# A nanobody against the flagellar protein FliJ

Target, flagellar FliJ protein: MPSQLPLDMLIGLAKDSTDEAARELGRLSAERNNAEQQLNMLQDYRQDYLQRMQTAMQSGMSAADCHNYQRFIATLDDAIGQQRHVLHRAEAHLNDGRLNWQQQKRKLNSFDTLAQRESRTQALLEARREQRVNDEYSARLVRRQAGF

Starting nanobody (VHH): QVQLQESGGGLVQAGGSLRLSCTTSGFTFSSPALSWFRQAPGEEREFVGAIIIYFGVADYADSVEGRFTISRDNAKNTFYLQMNSLKTEDTAVYYCARPPKNRPSIRDPNGMHVWGQGTQVTVSS

In silico complex, binder last:
């Protein structure tokens, strides 16, 4: 182990970092979902206005009414453009959060691997101690039977 | 529960100004828009203007464009309709209304979920 900290402490710190990254993913996902919902709402308003304009043209729309609808549709298109940038940024942030979570998870997994190696080493050492005790006991039994 | 209450109506001379208020109580942040309508005696409710709250984007009826302005006081959960250069044809009961969260309609009175009680505006010549 190149670390100056006990392995149990390193695992605990890695678990905490992984949990923090997971919570951040939840927040980033909620932000992206909200941005998408707002974009969809603007697109629904735009579609509603297009339908209302079409219906009004069939009913004899005045030039002033046509200009009013077209002006607001242009305003909606500007807001849609801005909201697309918000969504793209939220998607980028979410992707960065996924990469960070993967990094923390790999770090935790590497400490788990080291802990498994330590457990195996301790089990092997304990087995060697038990074998020596058993060999000594058996040797005493053989001497007793032979008339030692 | 969402409740709406208009205030600020009254009598004003032609060419004057008046500011209406719409105070919202309950869960107002989930509704995407606030619309103003008006109704003169014997007439159907007429769209006046609306604001898409999150974006601050407003639409107005052609008859009031340039004269009326919708604004918001975030600290008080209050929306305003500033009416300038008033005309006798602006005489009506003014209502604020809000659409449901999942159906963003701002011009159609039949698309509104919650209505205020209305406030009378009378413009004398």
């Amino acid at each position: 182990m190149p670390s100056q900290l006990p392995l149990d402490m390193l695992i605990g710190l890695a678990k905490d970092s992984t949990d923090e990254a997971a919570r951040e993913l939840g927040r980033l996902s909620a932000e992206r979902n909200n941005a998408e919902q707002q974009l969809n709402m603007l697109q629904d308003y735009r579609q509603d206005y297009l339908q209302r304009m079409q219906t009004a043209m069939q009913s004899g729309m005045s030039a002033a009414d046509c200009h009013n609808y077209q002006r607001f549709i242009a305003t909606l298109d500007d807001a849609i453009g801005q909201q697309r940038h918000v969504l793209h940024r939220a998607e980028a942030h979410l992707n960065d959060g996924r990469l960070n979570w993967q990094q923390q998870k790999r770090k935790l997994n590497s400490f788990d691997t080291l802990a498994q190696r330590e457990s195996r080493t301790q089990a092997l050492l304990e087995a060697r101690r038990e074998q020596r005790v058993n060999d000594e006991y058996s040797a005493r039994l053989v001497r007793r039977q032979a008339g030692f | 529960q969402v409740q709406l209450q208009e205030s600020g109506g009254g009598l004003v001379q032609a060419g004057g100004s008046l500011r209406l208020s719409c105070t919202t109580s309950g869960f107002t942040f989930s509704s995407p828009a606030l619309s103003w309508f008006r109704q003169a005696p014997g007439e159907e409710r007429e769209f006046v203007g609306a604001i898409i709250i999150y974006f601050g984007v407003a639409d107005y009826a052609d008859s009031v464009e340039g004269r009326f302005t919708i604004s918001r006081d975030n600290a008080k959960n209050t929306f305003y309709l500033q009416m300038n250069s008033l005309k006798t044809e602006d005489t009506a009961v003014y209502y604020c209304a809000r659409p449901p969260k999942n159906r963003p309609s701002i011009r159609d009175p039949n698309g509104m979920h919650v209505w205020g009680q209305g406030t009378q505006v009378t413009v004398s010549s």

The site lies on FliJ's helices. Target Tyr45, Tyr49 and Phe72 form an aromatic centre, with Gln38, Met41, Leu42 and Gln83 toward one end and Arg52, Asn68, Tyr69 and Arg71 toward the other. The nanobody meets it mainly through its CDR2 and CDR3 loops. Numbering is sequential along each chain and follows no antibody scheme.

All structures and outcomes here are computed predictions, with no binding measurements to back them. Each step mutates the incumbent, the best binder so far, and is judged against it.

## The CDR2 side

What happens when phenylalanine 55 to tyrosine is paired with aspartate 108 to glycine? In CDR2, Phe55 rests on target Gln38, Leu42 and Gln83, while Asp108 in CDR3 grazes target Arg52. The pair is predicted to be damaging and is dropped. No reliable complex emerges, and neither mutation can be singled out.

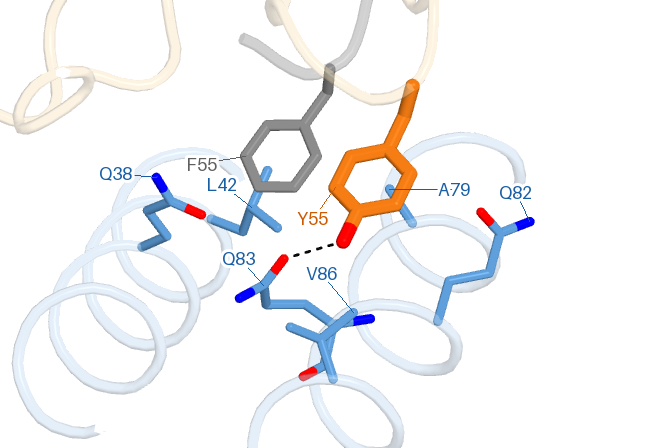
Phenylalanine 55 to tyrosine, with the old side chain gray, the new one orange, and target residues including Gln38, Leu42 and Gln83 blue. The close-ups each come from a single predicted structure, whose polar contacts are dashed; the text follows the consensus of the predictions, so the two can differ.

How does aspartate 59 to threonine fare? This CDR2 aspartate hydrogen-bonds to target Tyr49 and lies against both that ring and Phe72. The predicted effect is negative, with no dependable binding pose. Threonine's hydroxyl may be a poor substitute for a carboxylate as the tyrosine's partner.

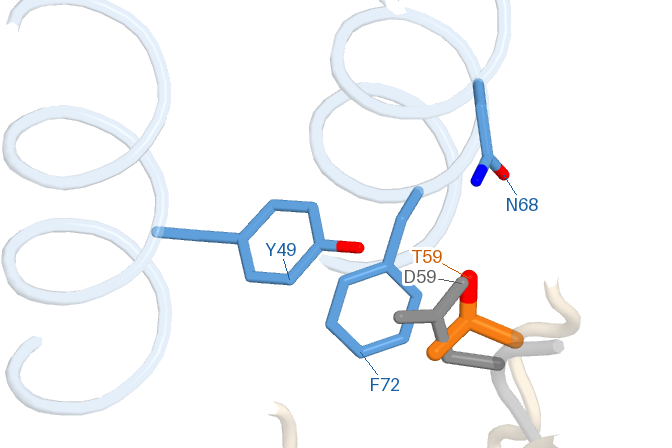
Aspartate 59 to threonine, near target Tyr49, Asn68 and Phe72.

What about phenylalanine 55 to valine with alanine 58 to tryptophan? Phe55 covers target Gln38, Leu42 and Gln83, and Ala58, also in CDR2, brushes target Phe72. This step is predicted to be damaging, and the binder's placement becomes uncertain. Lost ring surface, added bulk or both could be responsible.

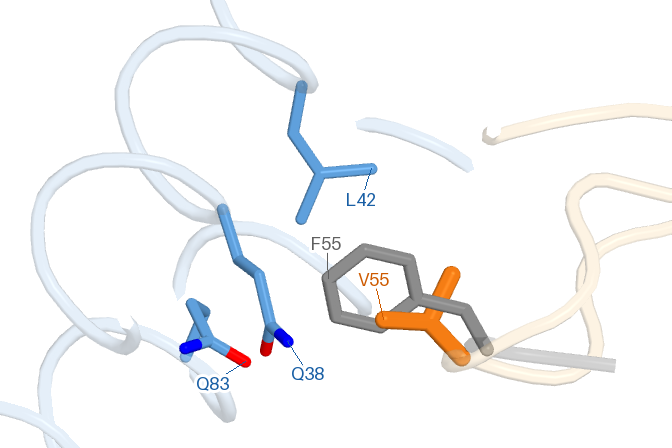
Phenylalanine 55 to valine, beside target Gln38, Leu42 and Gln83.

## Around target Tyr49

What does isoleucine 106 to valine do in CDR3? The isoleucine nestles among target Tyr45, Tyr49 and Phe72. The predicted effect is negative. No trustworthy pose remains to inspect, but a side chain one carbon smaller may underfill this aromatic hollow.

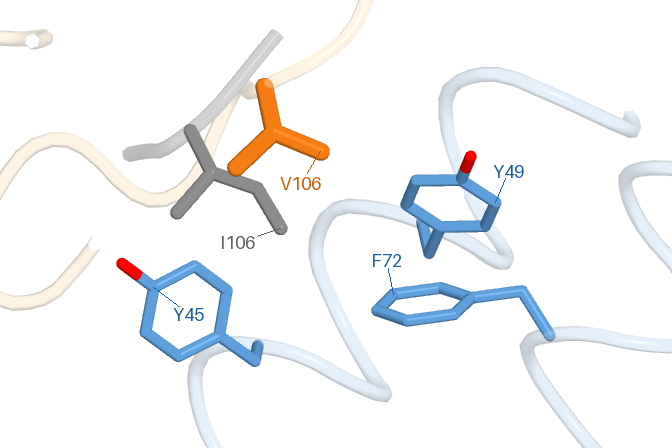
Isoleucine 106 to valine, with target Tyr45, Tyr49 and Phe72.

How does aspartate 59 to glutamate compare, keeping the charge that faces target Tyr49 and Phe72? It is predicted to be strongly damaging and yields no convincing complex. The longer chain plausibly carries the carboxylate past its hydrogen-bonding position.

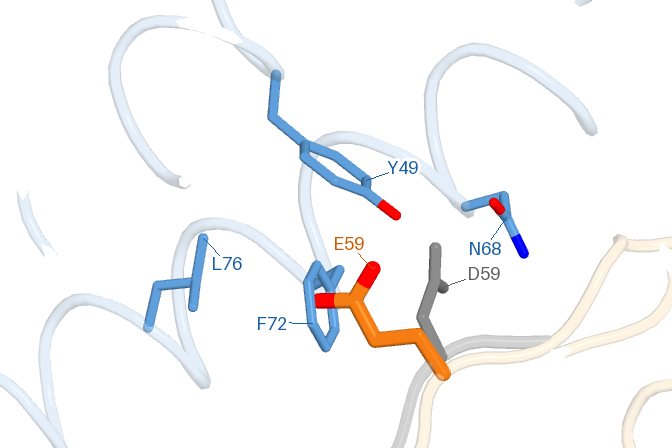
Aspartate 59 to glutamate, laid onto the incumbent's pose near target Tyr49, Asn68 and Phe72.

And arginine 107 to lysine? This CDR3 arginine lies along target Tyr49, Arg52 and Tyr69, hydrogen-bonding to Tyr49. The predicted effect is strongly negative, and the binder cannot be placed reliably. Since the charge is retained, arginine's broad, flat guanidinium group may be what suits these tyrosines.

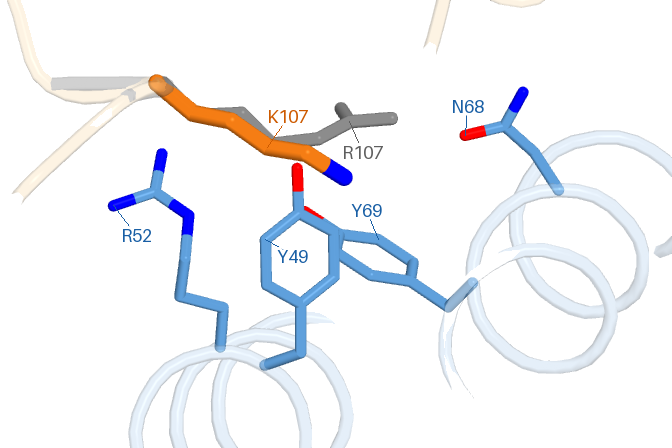
Arginine 107 to lysine, laid onto the incumbent's pose near target Tyr49, Arg52 and Tyr69.

## The rim and the surface beside target Phe72

What follows from phenylalanine 55 to aspartate, where the ring meets target Gln38, Leu42 and Gln83? The mutation is predicted to be severely damaging, leaving no credible pose. A short, charged group probably makes a poor cover for the nonpolar leucine. The starting design is still the incumbent.

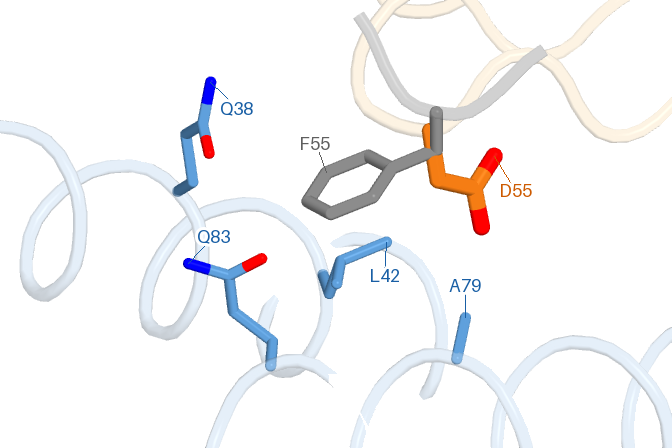
Phenylalanine 55 to aspartate, with target Gln38, Leu42, Ala79 and Gln83.

What comes of arginine 103 to serine, at a CDR3 position with no consistent target contact? It is predicted to be advantageous, and this variant becomes the incumbent. The serine only skims target Tyr45, so direct contacts do not explain the gain.

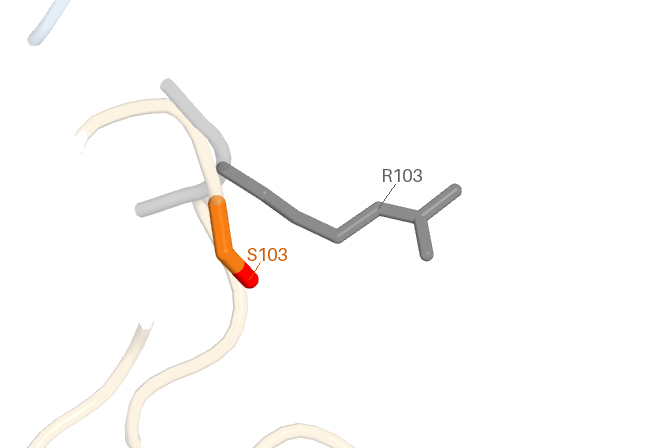
Arginine 103 to serine, with no target residue close enough to be drawn.

How does valine 57 to leucine fare in CDR2, where valine sits against target Phe72 and Thr75? The predicted effect is positive, and leucine is carried forward. It touches the same residues, perhaps filling the space better. The gain comes even though binder Arg107 loses its hydrogen bond to target Tyr49.

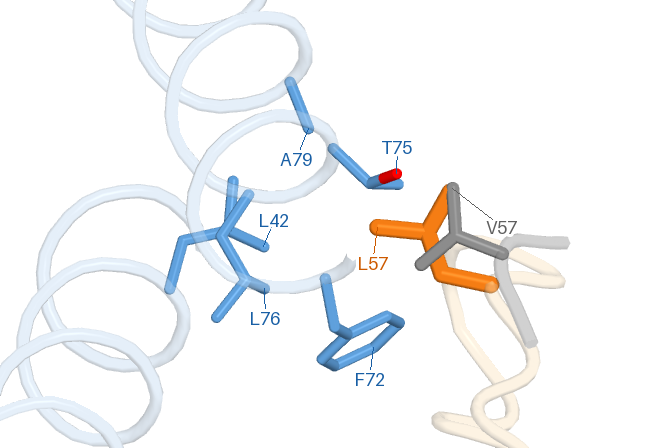
Valine 57 to leucine, near target Phe72, Thr75 and Leu76.

What if proline 32 to serine accompanies leucine 57 to isoleucine? Pro32 in CDR1 leans on target Met41, and Leu57 on target Phe72 and Thr75. Together they are predicted to be advantageous, and both mutations join the incumbent. Ser32 makes no lasting contact, Ile57 keeps leucine's partners, and binder Ala33 now reaches target Tyr45. A freer CDR1 or a better shape at position 57 could help, but their shares cannot be separated.

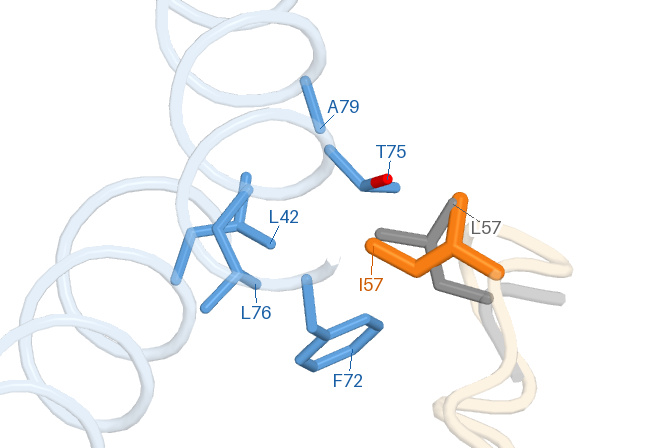
Leucine 57 to isoleucine, near target Phe72, Thr75 and Leu76.

What does isoleucine 52 to tryptophan bring to CDR2? The isoleucine contacts target Tyr45 and Phe72. The predicted effect is negative, so isoleucine stays. Tryptophan additionally reaches target Met41 and Leu42, and new hydrogen bonds link the binder's Ser31 backbone to target Gln38 and binder Tyr54 to target Gln83. However, binder Asp59 loses its hydrogen bond and packing with target Tyr49, and binder Ala33 leaves target Tyr45. The bulky ring seems to trade central contacts for less valuable peripheral ones.

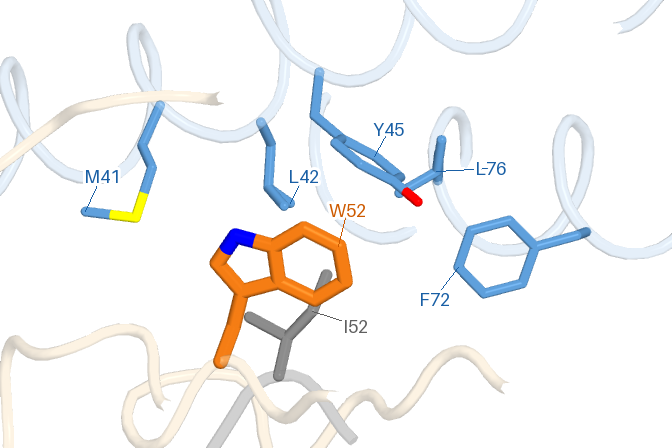
Isoleucine 52 to tryptophan, among target Met41, Leu42, Tyr45 and Phe72.

## The end of CDR2

How does aspartate 59 to phenylalanine play out, given aspartate's place against target Tyr49 and Phe72? It is predicted to be highly damaging, with no well-defined complex. The ring cannot reproduce the hydrogen bond to Tyr49 and may crowd its neighbours.

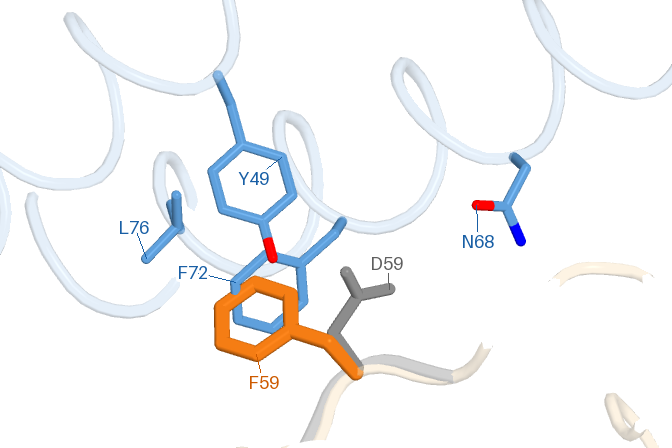
Aspartate 59 to phenylalanine, laid onto the incumbent's pose near target Tyr49, Asn68 and Phe72.

What about alanine 58 to lysine, where alanine only just reaches target Phe72? The predicted effect is strongly negative. Lysine's contact is equally faint, but the surroundings shift. Binder Ile57 gains target Leu76, while binder Ala33, Ile52 and Glu65 lose their packing against target Tyr45, Phe72 and Arg71, respectively. A long side chain here may alter how the nanobody sits.

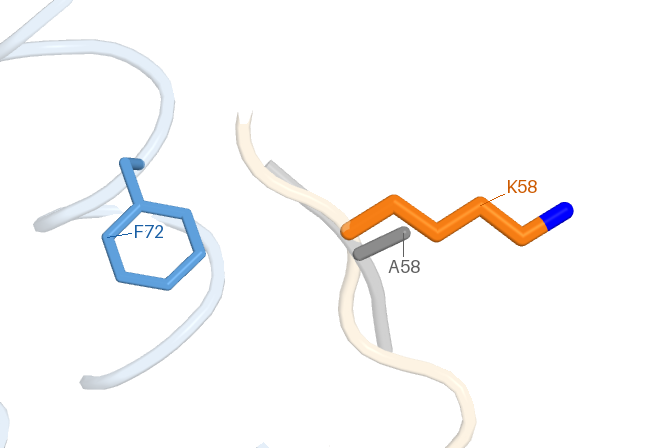
Alanine 58 to lysine, beside target Phe72.

What results from aspartate 59 to glycine plus isoleucine 106 to valine? Both original residues contact target Tyr49, with Asp59 supplying a hydrogen bond and also touching target Phe72. The combination is predicted to be severely damaging, and its pose is unresolved. Valine was unfavorable alone in an earlier incumbent, and losing the carboxylate may add to that cost.

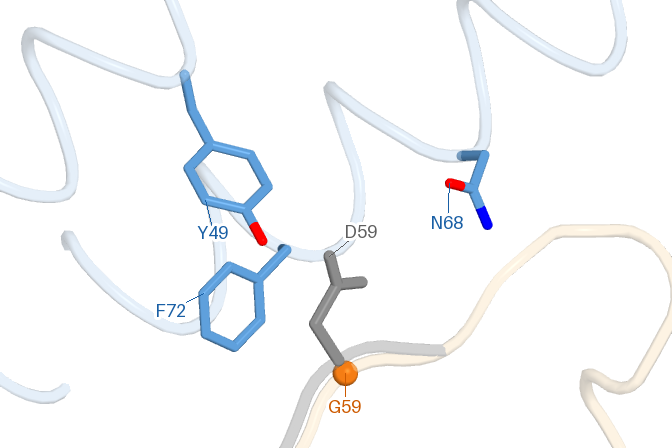
Aspartate 59 to glycine, laid onto the incumbent's pose near target Tyr49, Asn68 and Phe72.

## CDR3 alongside CDR2

How do tyrosine 54 to serine and arginine 107 to tyrosine fare together? Tyr54 in CDR2 touches target Gln38, while Arg107 lies on target Tyr49 and Tyr69 and now hydrogen-bonds to target Asn68. The predicted effect is strongly negative. No reliable arrangement is found, and either mutation could be at fault.

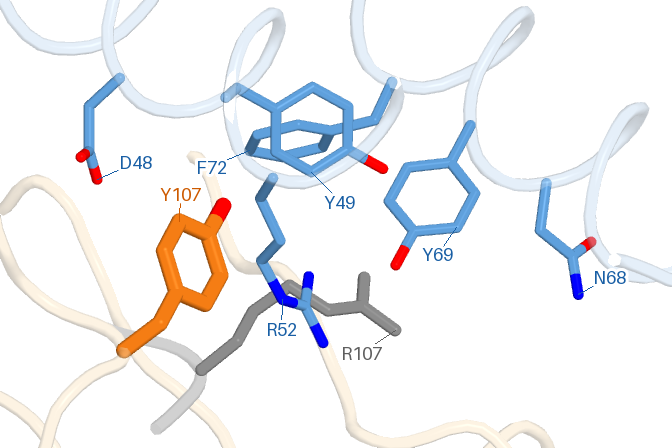
Arginine 107 to tyrosine, with target Tyr49, Arg52, Asn68 and Tyr69.

What does aspartate 59 to leucine do, replacing target Tyr49's hydrogen-bond partner with a similarly shaped nonpolar group? It is predicted to be highly damaging. Leucine still fits against target Tyr49 and Phe72, but without the bond. Target Arg52 loses its hydrogen bond with binder Ser105 and now lies against the like-charged binder Arg107. Binder Ile52 and Glu65 also lose some packing. Shape alone appears insufficient here.

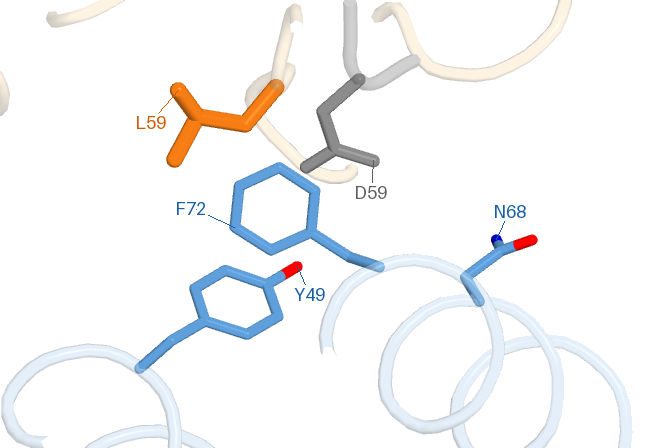
Aspartate 59 to leucine, near target Tyr49, Asn68 and Phe72.

And arginine 107 to alanine, where arginine spans target Tyr49, Asn68 and Tyr69? A large negative effect is predicted. Alanine merely grazes target Arg52. The binder's Tyr60 backbone loses its hydrogen bond to target Asn68, and binder Ile57 and Glu65 stop packing against target Phe72 and Arg71, respectively. Arginine may therefore brace contacts beyond its own.

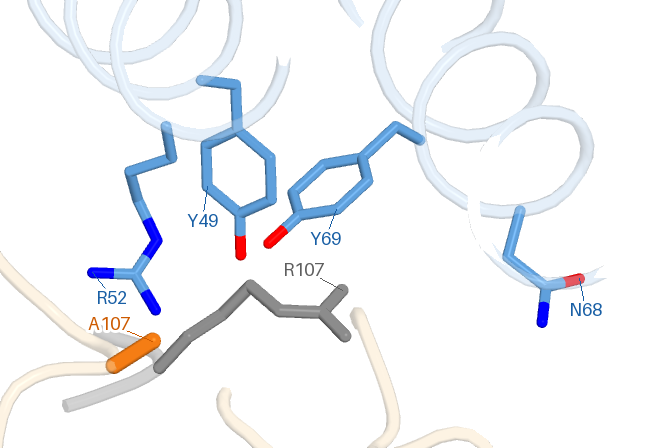
Arginine 107 to alanine, with target Tyr49, Arg52, Asn68 and Tyr69.

What happens with proline 104 to phenylalanine and aspartate 108 to threonine, both in CDR3? Pro104 rests on target Asp44, Tyr45 and Asp48, and Asp108 now forms a salt bridge with target Arg52. The pair is predicted to be strongly damaging. Phenylalanine gains target Met41 but leaves Asp48, and threonine offers Arg52 only a hydrogen bond. Binder Ile52 parts from target Phe72, and binder Arg107 loses its bond to target Asn68. Altered loop shape, lost charge pairing or both may explain the decline.

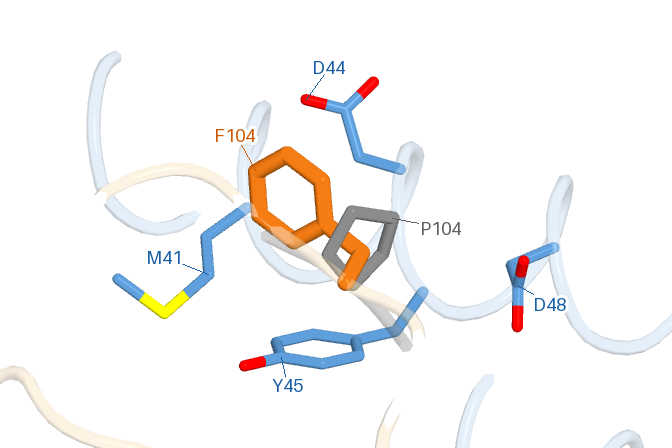
Proline 104 to phenylalanine, near target Met41, Asp44, Tyr45 and Asp48.

## The whole interface

The best design carries proline 32 to serine, valine 57 to isoleucine and arginine 103 to serine. Together they are predicted to be strongly advantageous over the start, and the interface is modelled with confidence.

Final nanobody: QVQLQESGGGLVQAGGSLRLSCTTSGFTFSSSALSWFRQAPGEEREFVGAIIIYFGIADYADSVEGRFTISRDNAKNTFYLQMNSLKTEDTAVYYCARPPKNSPSIRDPNGMHVWGQGTQVTVSS

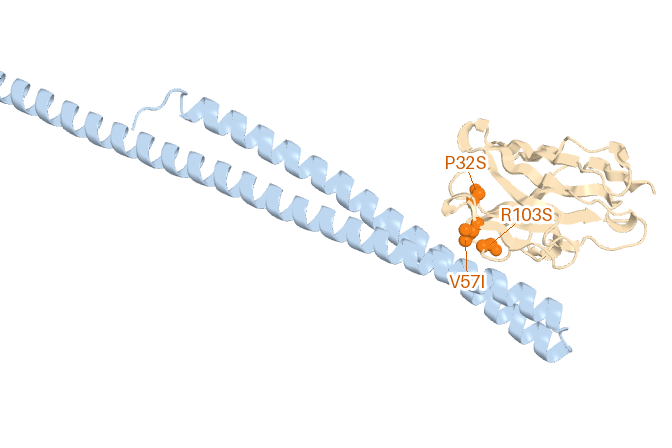
The final complex, with the target pale blue, the binder pale orange and side chains that differ from the start as orange spheres.

The predictions favor a binder that surrounds FliJ's Tyr49 with a short carboxylate at Asp59, a full isoleucine at 106 and a guanidinium group at Arg107. They also favor nonpolar cover nearby: binder Ile52 on target Tyr45 and Phe72, binder Phe55 over target Leu42, and isoleucine or leucine at 57 against target Phe72 and Thr75. At the edge, binder Asp108 and Glu65 pair with target Arg52 and Arg71, though no step isolates either salt bridge.

Serine is preferred to arginine at binder position 103, while the support for Ser32 and Pro104 comes only from paired mutations. The predictions argue against a negative charge at 55, tryptophan at 52, long side chains at 58, and even conservative replacements at 59, 106 or 107.